# A helical minibinder against a Bradyrhizobium diguanylate cyclase

The starting design was a 64-residue minibinder that laid its first and third helices against a mostly helical face of a Bradyrhizobium diguanylate cyclase. All structures and outcomes here were computed, not measured, with the effect of each sequence change inferred from how a predictive model rated the interface.

Target sequence: MARARIEELTASAERDFLLDIFNRRGFARELHRSIAFIKRYDATGALVVLDVDRLKPINDTFGHAAGDEVLKAVARILSEQVRSSDVIGRLGGDEFGVLLWHLSESDARAKAAELEEAIDRLSFTFGDQTVRAGASAGVALLDKRVNPVRALEEADRAMYIRKAQRRHEVRA

Starting design: DYYEIQNKALKALDDGVMTAKQVRKFFKDLLKEYKKNGTKDEVKQLEDVIEAADGYIDKKEKRQ

Predicted starting complex, target first:
């Protein structure tokens, strides 16, 4: 039926081909739905924006297949670390979004730190070289007063603060 | 601290209070002051903050 075909094409347009998580469009739709739910039921949640550190150097040195492997590993970790009610999407080439439900501010920040740590543990072998990636995560709380644009801006600013912090710190 | 300064400057950009050019000039002037009067570690930390801030500004400019 035409309706079923339209739904199939819409689902395909909202998911990332490589990673099979939401793409930017699908994640934005889920974010709007989540904020509407929060406003209707006075619920709480958190938006995490995460950027894979140094993905461009990996692509430039070892090729895009290597970068794709890193992205797949990151997506897998994100999927393993969240609940079925949480939402994951790829917002850009090296950026991910995560919508988390039913958690306090401290829990959201702890979860973001756990995601960074889990991704920091990834190790890849390209040619004869061992490569580590890493990620920087920013958190914005979602409550009834927030809108999607402001939530993304807040999480994104927080992520760039984390980038500066991680650049200055020596990684163990 | 430097991360609070970073957040406030980037929020001013998002809120339309400062332009990208104004934010870059603010950081350039601040770094110049720290190179005269700061420690090597303070300068390095500020350089890391500025690099991240430039990345944010570049990202926002591409979306225009």
């Amino acid at each position: 039926m035409a309706r079923a075909r339209i739904e199939e094409l819409t689902a395909s347009a909202e998911r990332d081909f490589l990673l099979d998580i939401f793409n930017r469009r699908g994640f934005a739709r889920e974010l709007h739905r989540s904020i509407a739910f929060i406003k209707r039921y006075d619920a709480t949640g958190a938006l995490v924006v995460l950027d894979v550190d140094r993905l461009k150097p990996i692509n430039d040195t070892f090729g895009h297949a290597a970068g794709d492997e890193v992205l797949k590993a990151v997506a897998r970790i994100l999927s393993e670390q969240v609940r079925s009610s949480d939402v994951i999407g790829r917002l850009g080439g090296d950026e991910f979004g995560v919508l988390l439900w039913h958690l306090s501010e401290s829990d959201a920040r702890a979860k973001a730190a756990e995601l960074e740590e889990a991704i920091d543990r990834l190790s890849f072998t390209f040619g004869d070289q061992t490569v580590r990636a890493g990620a920087s995560a920013g958190v914005a709380l979602l409550d009834k007063r927030v809108n999607p644009v402001r939530a993304l801006e807040e999480a994104d600013r927080a992520m760039y603060i984390r980038k500066a912090q991680r650049r200055h710190e020596v990684r163990a | 601290d430097y991360y609070e300064i970073q957040n406030k400057a980037l929020k001013a950009l998002d809120d339309g209070v400062m332009t990208a050019k104004q934010v870059r000039k603010f950081f350039k002037d601040l770094l110049k002051e720290y190179k005269k009067n700061g420690t090597k570690d303070e300068v390095k930390q500020l350089e890391d903050v500025i690099e991240a801030a430039d990345g944010y500004i570049d990202k926002k400019e591409k979306r225009q």

On the binder's first helix, Tyr3, Gln6 and Asn7 gathered around the target's Ile161, while Asp14 and Asp15 formed salt bridges with Arg157 and Arg150. On the third, Ala52, Tyr56 and Lys59 lay against the target's Tyr160, and Asp48 and Glu51 paired with Arg167. Throughout, changes are to the binder, and residues numbered above 64 belong to the target.

Each mutant was made from, and compared with, the working design, meaning the best one up to that point.

## The patch around the target's Ile161

Y3L was predicted to be damaging. The binder's Tyr3 had rested on Ile161, Ala164 and Gln165, and with leucine the model found no reliable placement for the binder. Leucine is hydrophobic but shorter and has no ring, so it may have covered this patch less well.

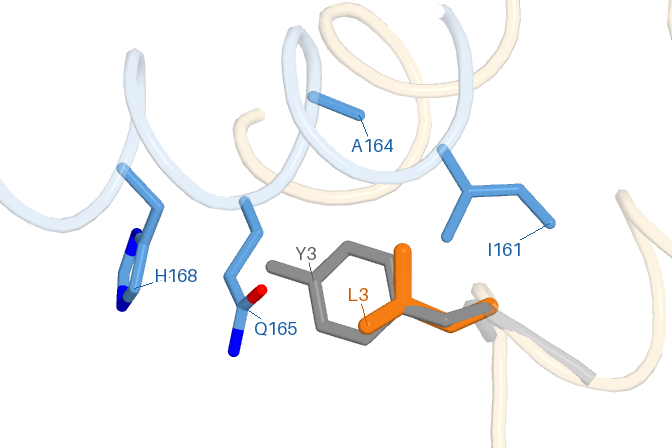
Y3L beside the target's Ile161, Ala164, Gln165 and His168, with the old side chain in gray, the new in orange and target residues in blue. In every panel, a dashed line is a polar contact in that particular model; the text counts only contacts that most of the models share.

Combining Y3W with Q6V gave a poorer predicted binder, whose position on the target was uncertain. Tryptophan kept an aromatic ring at position 3 but enlarged it, while valine replaced the glutamine touching Ile161 with a short, branched residue less suited to helices. Either could have been responsible.

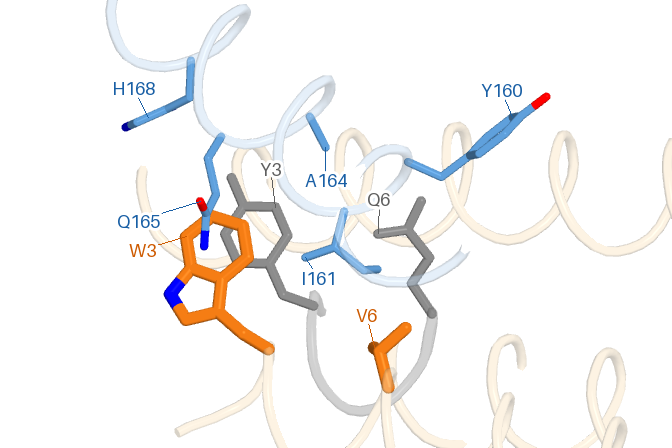
Y3W and Q6V near the target's Tyr160, Ile161, Ala164, Gln165 and His168.

## Charged contacts and the ends of the third helix

E51A with R63P was predicted to be damaging. Alanine removed the carboxylate that had paired with Arg167. Proline removed a positive charge near the target's Arg24, but it also tends to disrupt helices. No dependable complex emerged to tell these effects apart.

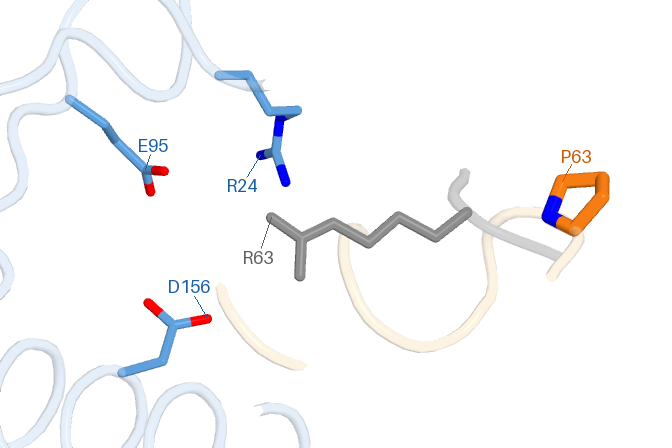
R63P, with the mutant superimposed on the earlier design's pose, near the target's Arg24, Glu95 and Asp156.

N7E and G55E together were predicted to be advantageous, and this mutant became the working design. At binder position 7, a hydrogen bond to Arg157 became a salt bridge, and the contact with Ile161 remained. Gly55 had only grazed Tyr160, whereas Glu55 lay against the ring and paired with Arg167. The binder's Asp48 lost its hydrogen bond to His168. Both new acids suited this arginine-rich surface, though their separate contributions were unknown.

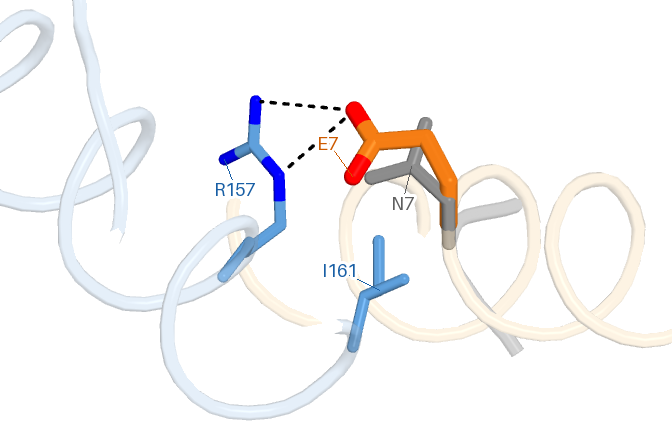
N7E beside the target's Arg157 and Ile161.

The mutant carrying K44M and V49I was a better predicted binder, so both changes were kept. Lys44 had skimmed His168, Arg171 and Ala172, while Met44 settled against Arg171. Ile49, like the valine before it, scarcely reached Ala164.

Nearby, the binder's Glu47 took over a salt bridge with Arg171 from Glu51, and Asp48 shifted its packing from His168 to Arg171. Removing a positive charge beside an arginine may have helped, but neither change was tested alone.

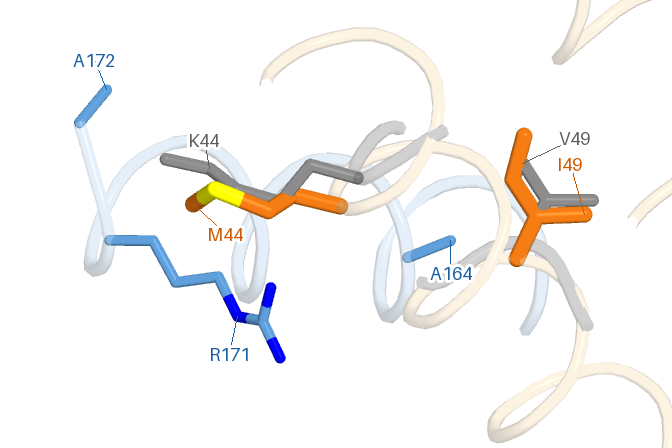
K44M and V49I with the target's Ala164, Arg171 and Ala172.

## Around the target's Arg157 and Tyr160

Y3F with Y56W was predicted to be severely damaging. Phenylalanine removed only the hydroxyl of Tyr3, while tryptophan put a bulkier ring where Tyr56 had fitted against Asp156, Arg157 and Tyr160. The lost hydroxyl or crowding at position 56 might explain it, but the model could not place the binder with confidence.

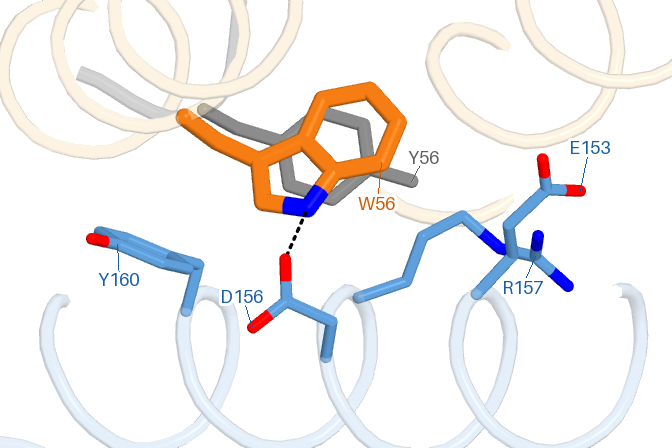
Y56W among the target's Glu153, Asp156, Arg157 and Tyr160.

D14Q plus E55W made a much poorer predicted binder, also without a trustworthy pose. The binder's Asp14 had sat close to the like-charged Glu153, but it had also paired with Arg157. Glu55 had been touching Tyr160 and bridging to Lys163 and Arg167. The mutant thus gave up two salt-bridging acids and added a large ring, possibly outweighing any relief from repulsion.

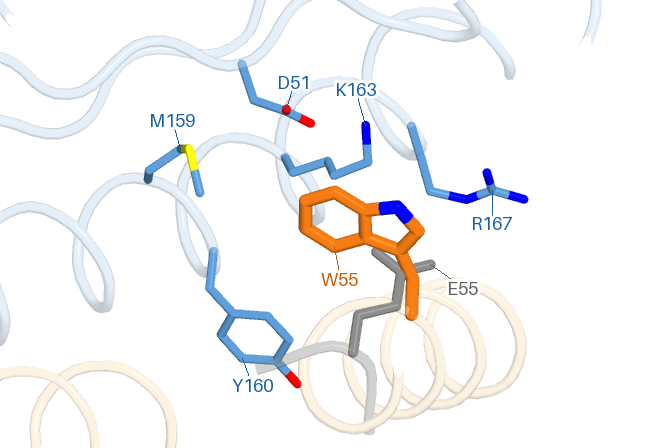
E55W near the target's Asp51, Met159, Tyr160, Lys163 and Arg167.

## The rim and the neighbors of Arg157

M44Q with R63N was predicted to be tolerated, with no clear gain, and was not carried forward. Gln44 kept methionine's contact with Arg171 and added His168. The binder's Glu51 replaced Glu47 as the partner of Arg171, and Asp48 moved back toward His168.

Arg63, which by then paired with Asp156 while still lying near the target's Arg24, gave way to an asparagine with no lasting contact. Losing an attraction and a repulsion together may have evened out.

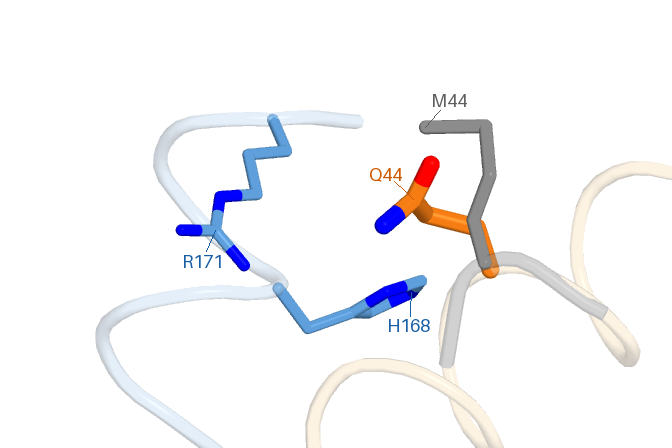
M44Q beside the target's His168 and Arg171.

For Q6Y with L10D, the prediction was heavily damaging. Gln6 had touched Ile161 and Leu10 had leaned on Arg157, but the mutant had no convincing bound position. An acid near an arginine can look attractive, yet aspartate offers little nonpolar surface and favors helices less than leucine does. The bulk of Tyr6 was another possible cause.

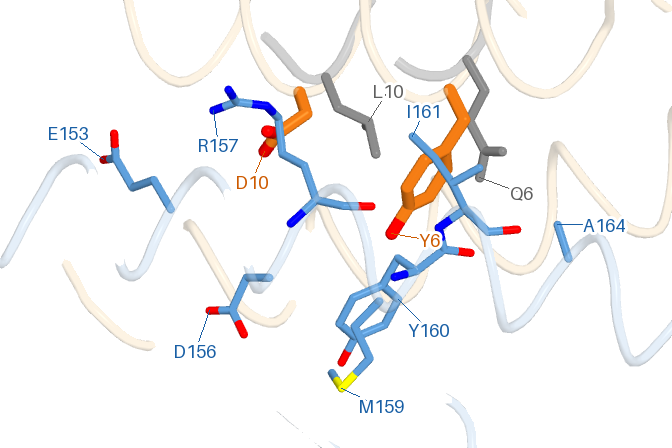
Q6Y and L10D, with the mutant superimposed on the earlier design's pose, near target residues including Arg157, Tyr160 and Ile161.

A53S and R63L yielded a better predicted binder, which became the working design. Neither alanine nor serine at position 53 held a contact with the target. Leu63 held none either, shedding both the salt bridge with Asp156 and the repulsion from the target's Arg24, while the binder's Asp48 regained its packing on His168.

Asparagine had removed the same charge in a mutant that brought no gain, so the contacts did not fully explain this result. Leucine's preference for helices might have contributed.

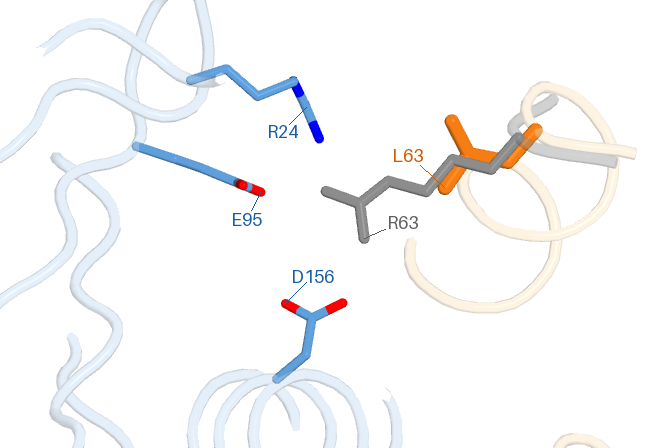
R63L near the target's Arg24, Glu95 and Asp156.

## Where the two helices flank Tyr160 and Ala164

Q6M alone was predicted to be tolerated, leaving the working design as it was. Glutamine had touched only Ile161, while methionine also reached Tyr160 and Ala164. A flexible, nonpolar chain suited that patch chemically, but the extra contact brought no clear benefit.

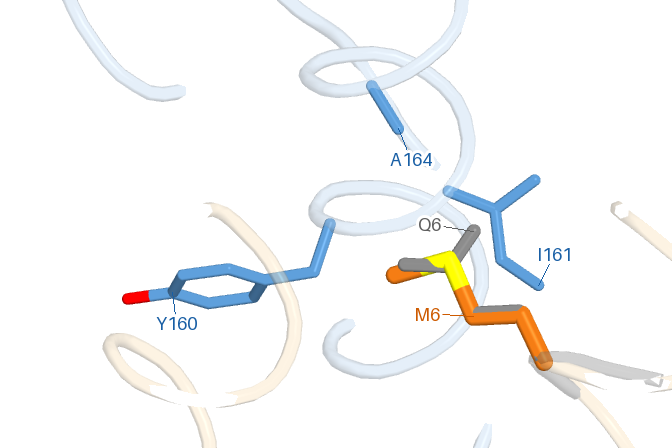
Q6M against the target's Tyr160, Ile161 and Ala164.

V43I with E55G was predicted to be roughly neutral and was set aside. Binder position 43 made no regular contact with either side chain. Gly55 gave up the salt bridge with Arg167 and most of the contact with Tyr160, but the binder's Asp48 picked up Arg167. A neighboring acid could apparently stand in for Glu55.

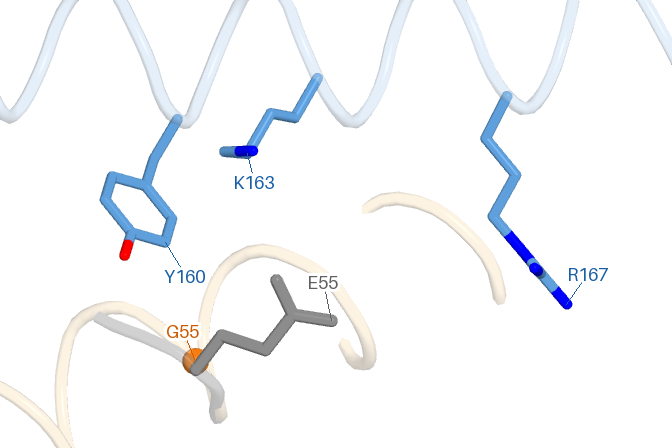
E55G near the target's Tyr160, Lys163 and Arg167.

Y3I together with E55A produced a far poorer predicted binder that the model could not position reliably. Isoleucine replaced the ring lying on Ile161, Ala164 and Gln165, and alanine removed the acid paired with Arg167. Since Y3L alone had been damaging and a mutant with Gly55 tolerated, position 3 was the likelier cause, though this pair could not establish it.

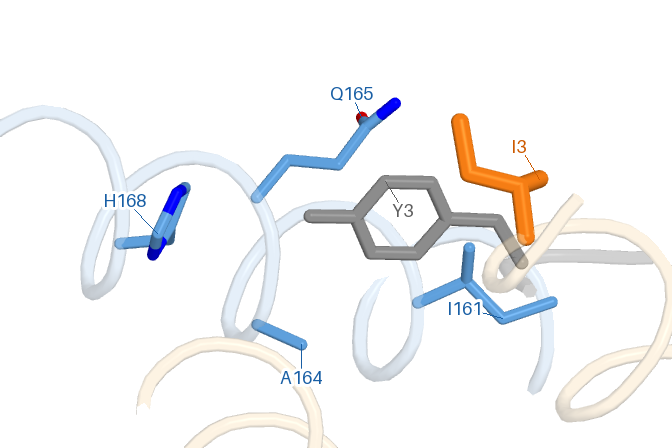
Y3I beside the target's Ile161, Ala164, Gln165 and His168.

## The start of the first helix and its surroundings

The single change Y2L was predicted to be advantageous and was adopted. Neither tyrosine nor leucine at binder position 2 stayed in touch with the target, so contacts offered no explanation. An effect on the binder's own helix was possible.

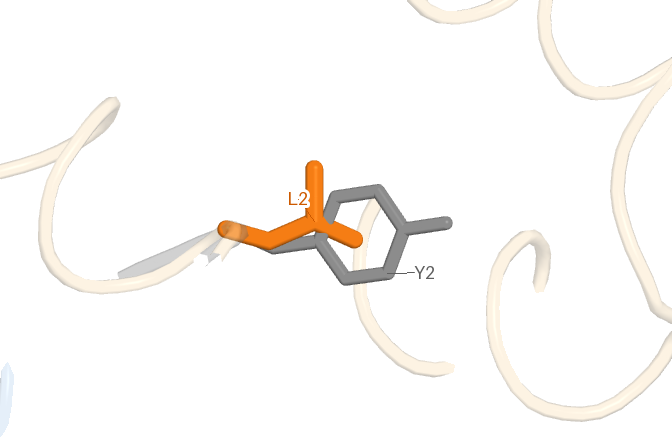
Y2L, with no target residue close enough to be drawn.

Y3I and E55A, now on the design containing Leu2, were predicted to be strongly damaging. This time the contacts could be read. Ile3 touched only Gln165, having lost Ile161 and Ala164, and Ala55 kept Tyr160 but could not pair with Arg167.

The binder's Glu7 also lost its salt bridge with Arg157, and Asp48 its hydrogen bond to the His168 backbone, although Lys59 gained packing on Asp156. The disturbance reached both helices, and it fitted the idea that a shorter side chain could not span tyrosine's patch.

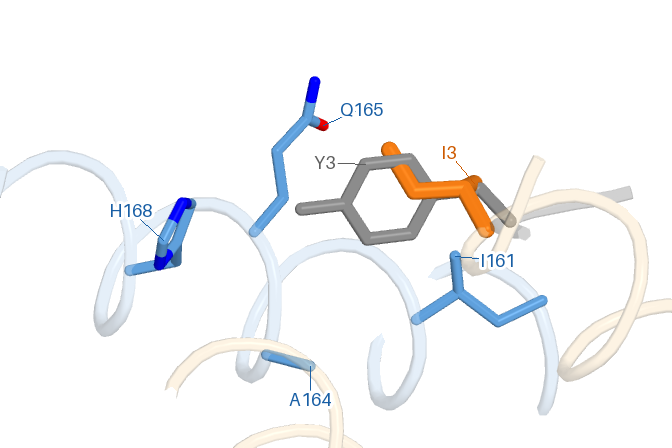
Y3I in the Leu2 design, near the target's Ile161, Ala164, Gln165 and His168.

Q6M paired with K62R was a better predicted binder, and both changes were retained. Met6 again extended glutamine's contact with Ile161 to Tyr160 and Ala164, while position 62 had no persistent target contact as lysine or arginine. Q6M had been neutral in an earlier design and K62R was never tried alone, so the gain could not be assigned to either.

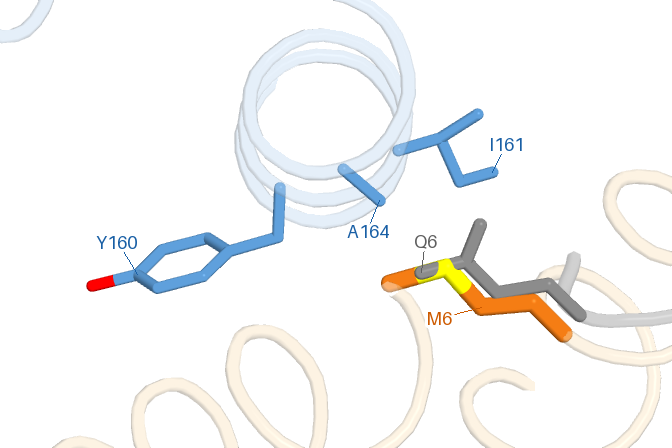
Q6M in the Leu2 design, against the target's Tyr160, Ile161 and Ala164.

## The resulting interface

That mutant was the best overall, a far better predicted binder than the starting design, with a confidently modelled interface. It carried Y2L, Q6M, N7E, K44M, V49I, A53S, G55E, K62R and R63L.

Final design: DLYEIMEKALKALDDGVMTAKQVRKFFKDLLKEYKKNGTKDEVMQLEDIIEASDEYIDKKERLQ

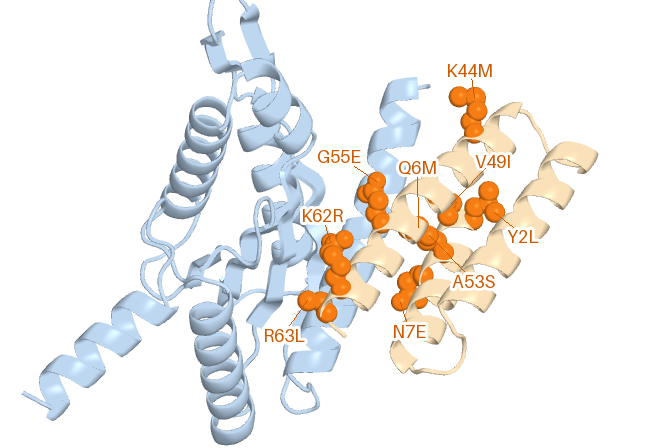
The whole final complex, with the target in pale blue, the binder in pale orange and side chains that differ from the start as orange spheres.

The predictions favored covering the target's Tyr160, Ile161 and Ala164 with aromatic and nonpolar side chains. Binder Tyr3 had the clearest support, since every mutant replacing it fared worse, although only leucine was tested alone. Methionine fitted at position 6. Leu10 and Tyr56, both against Arg157, seemed worth keeping, on evidence from paired changes only.

Around this core, the favored design matched the target's charges. Binder Glu7 and Asp14 met Arg157, Asp15 met Arg150, Glu55 met Arg167, and Glu47 and Asp48 met Arg171. Lys59 paired with Glu95 and Asp156, and Lys60 with Glu153. Uncharged side chains were accepted at positions 44 and 63, and the acid at 55 appeared dispensable when Asp48 took its partner.

The predictions argued against shortening Tyr3 to an aliphatic residue. More tentatively, because each came with another change, they disfavored tryptophan at 3, 55 or 56, valine or tyrosine at 6, aspartate at 10, proline at 63, and removing the acids at 14 or 51.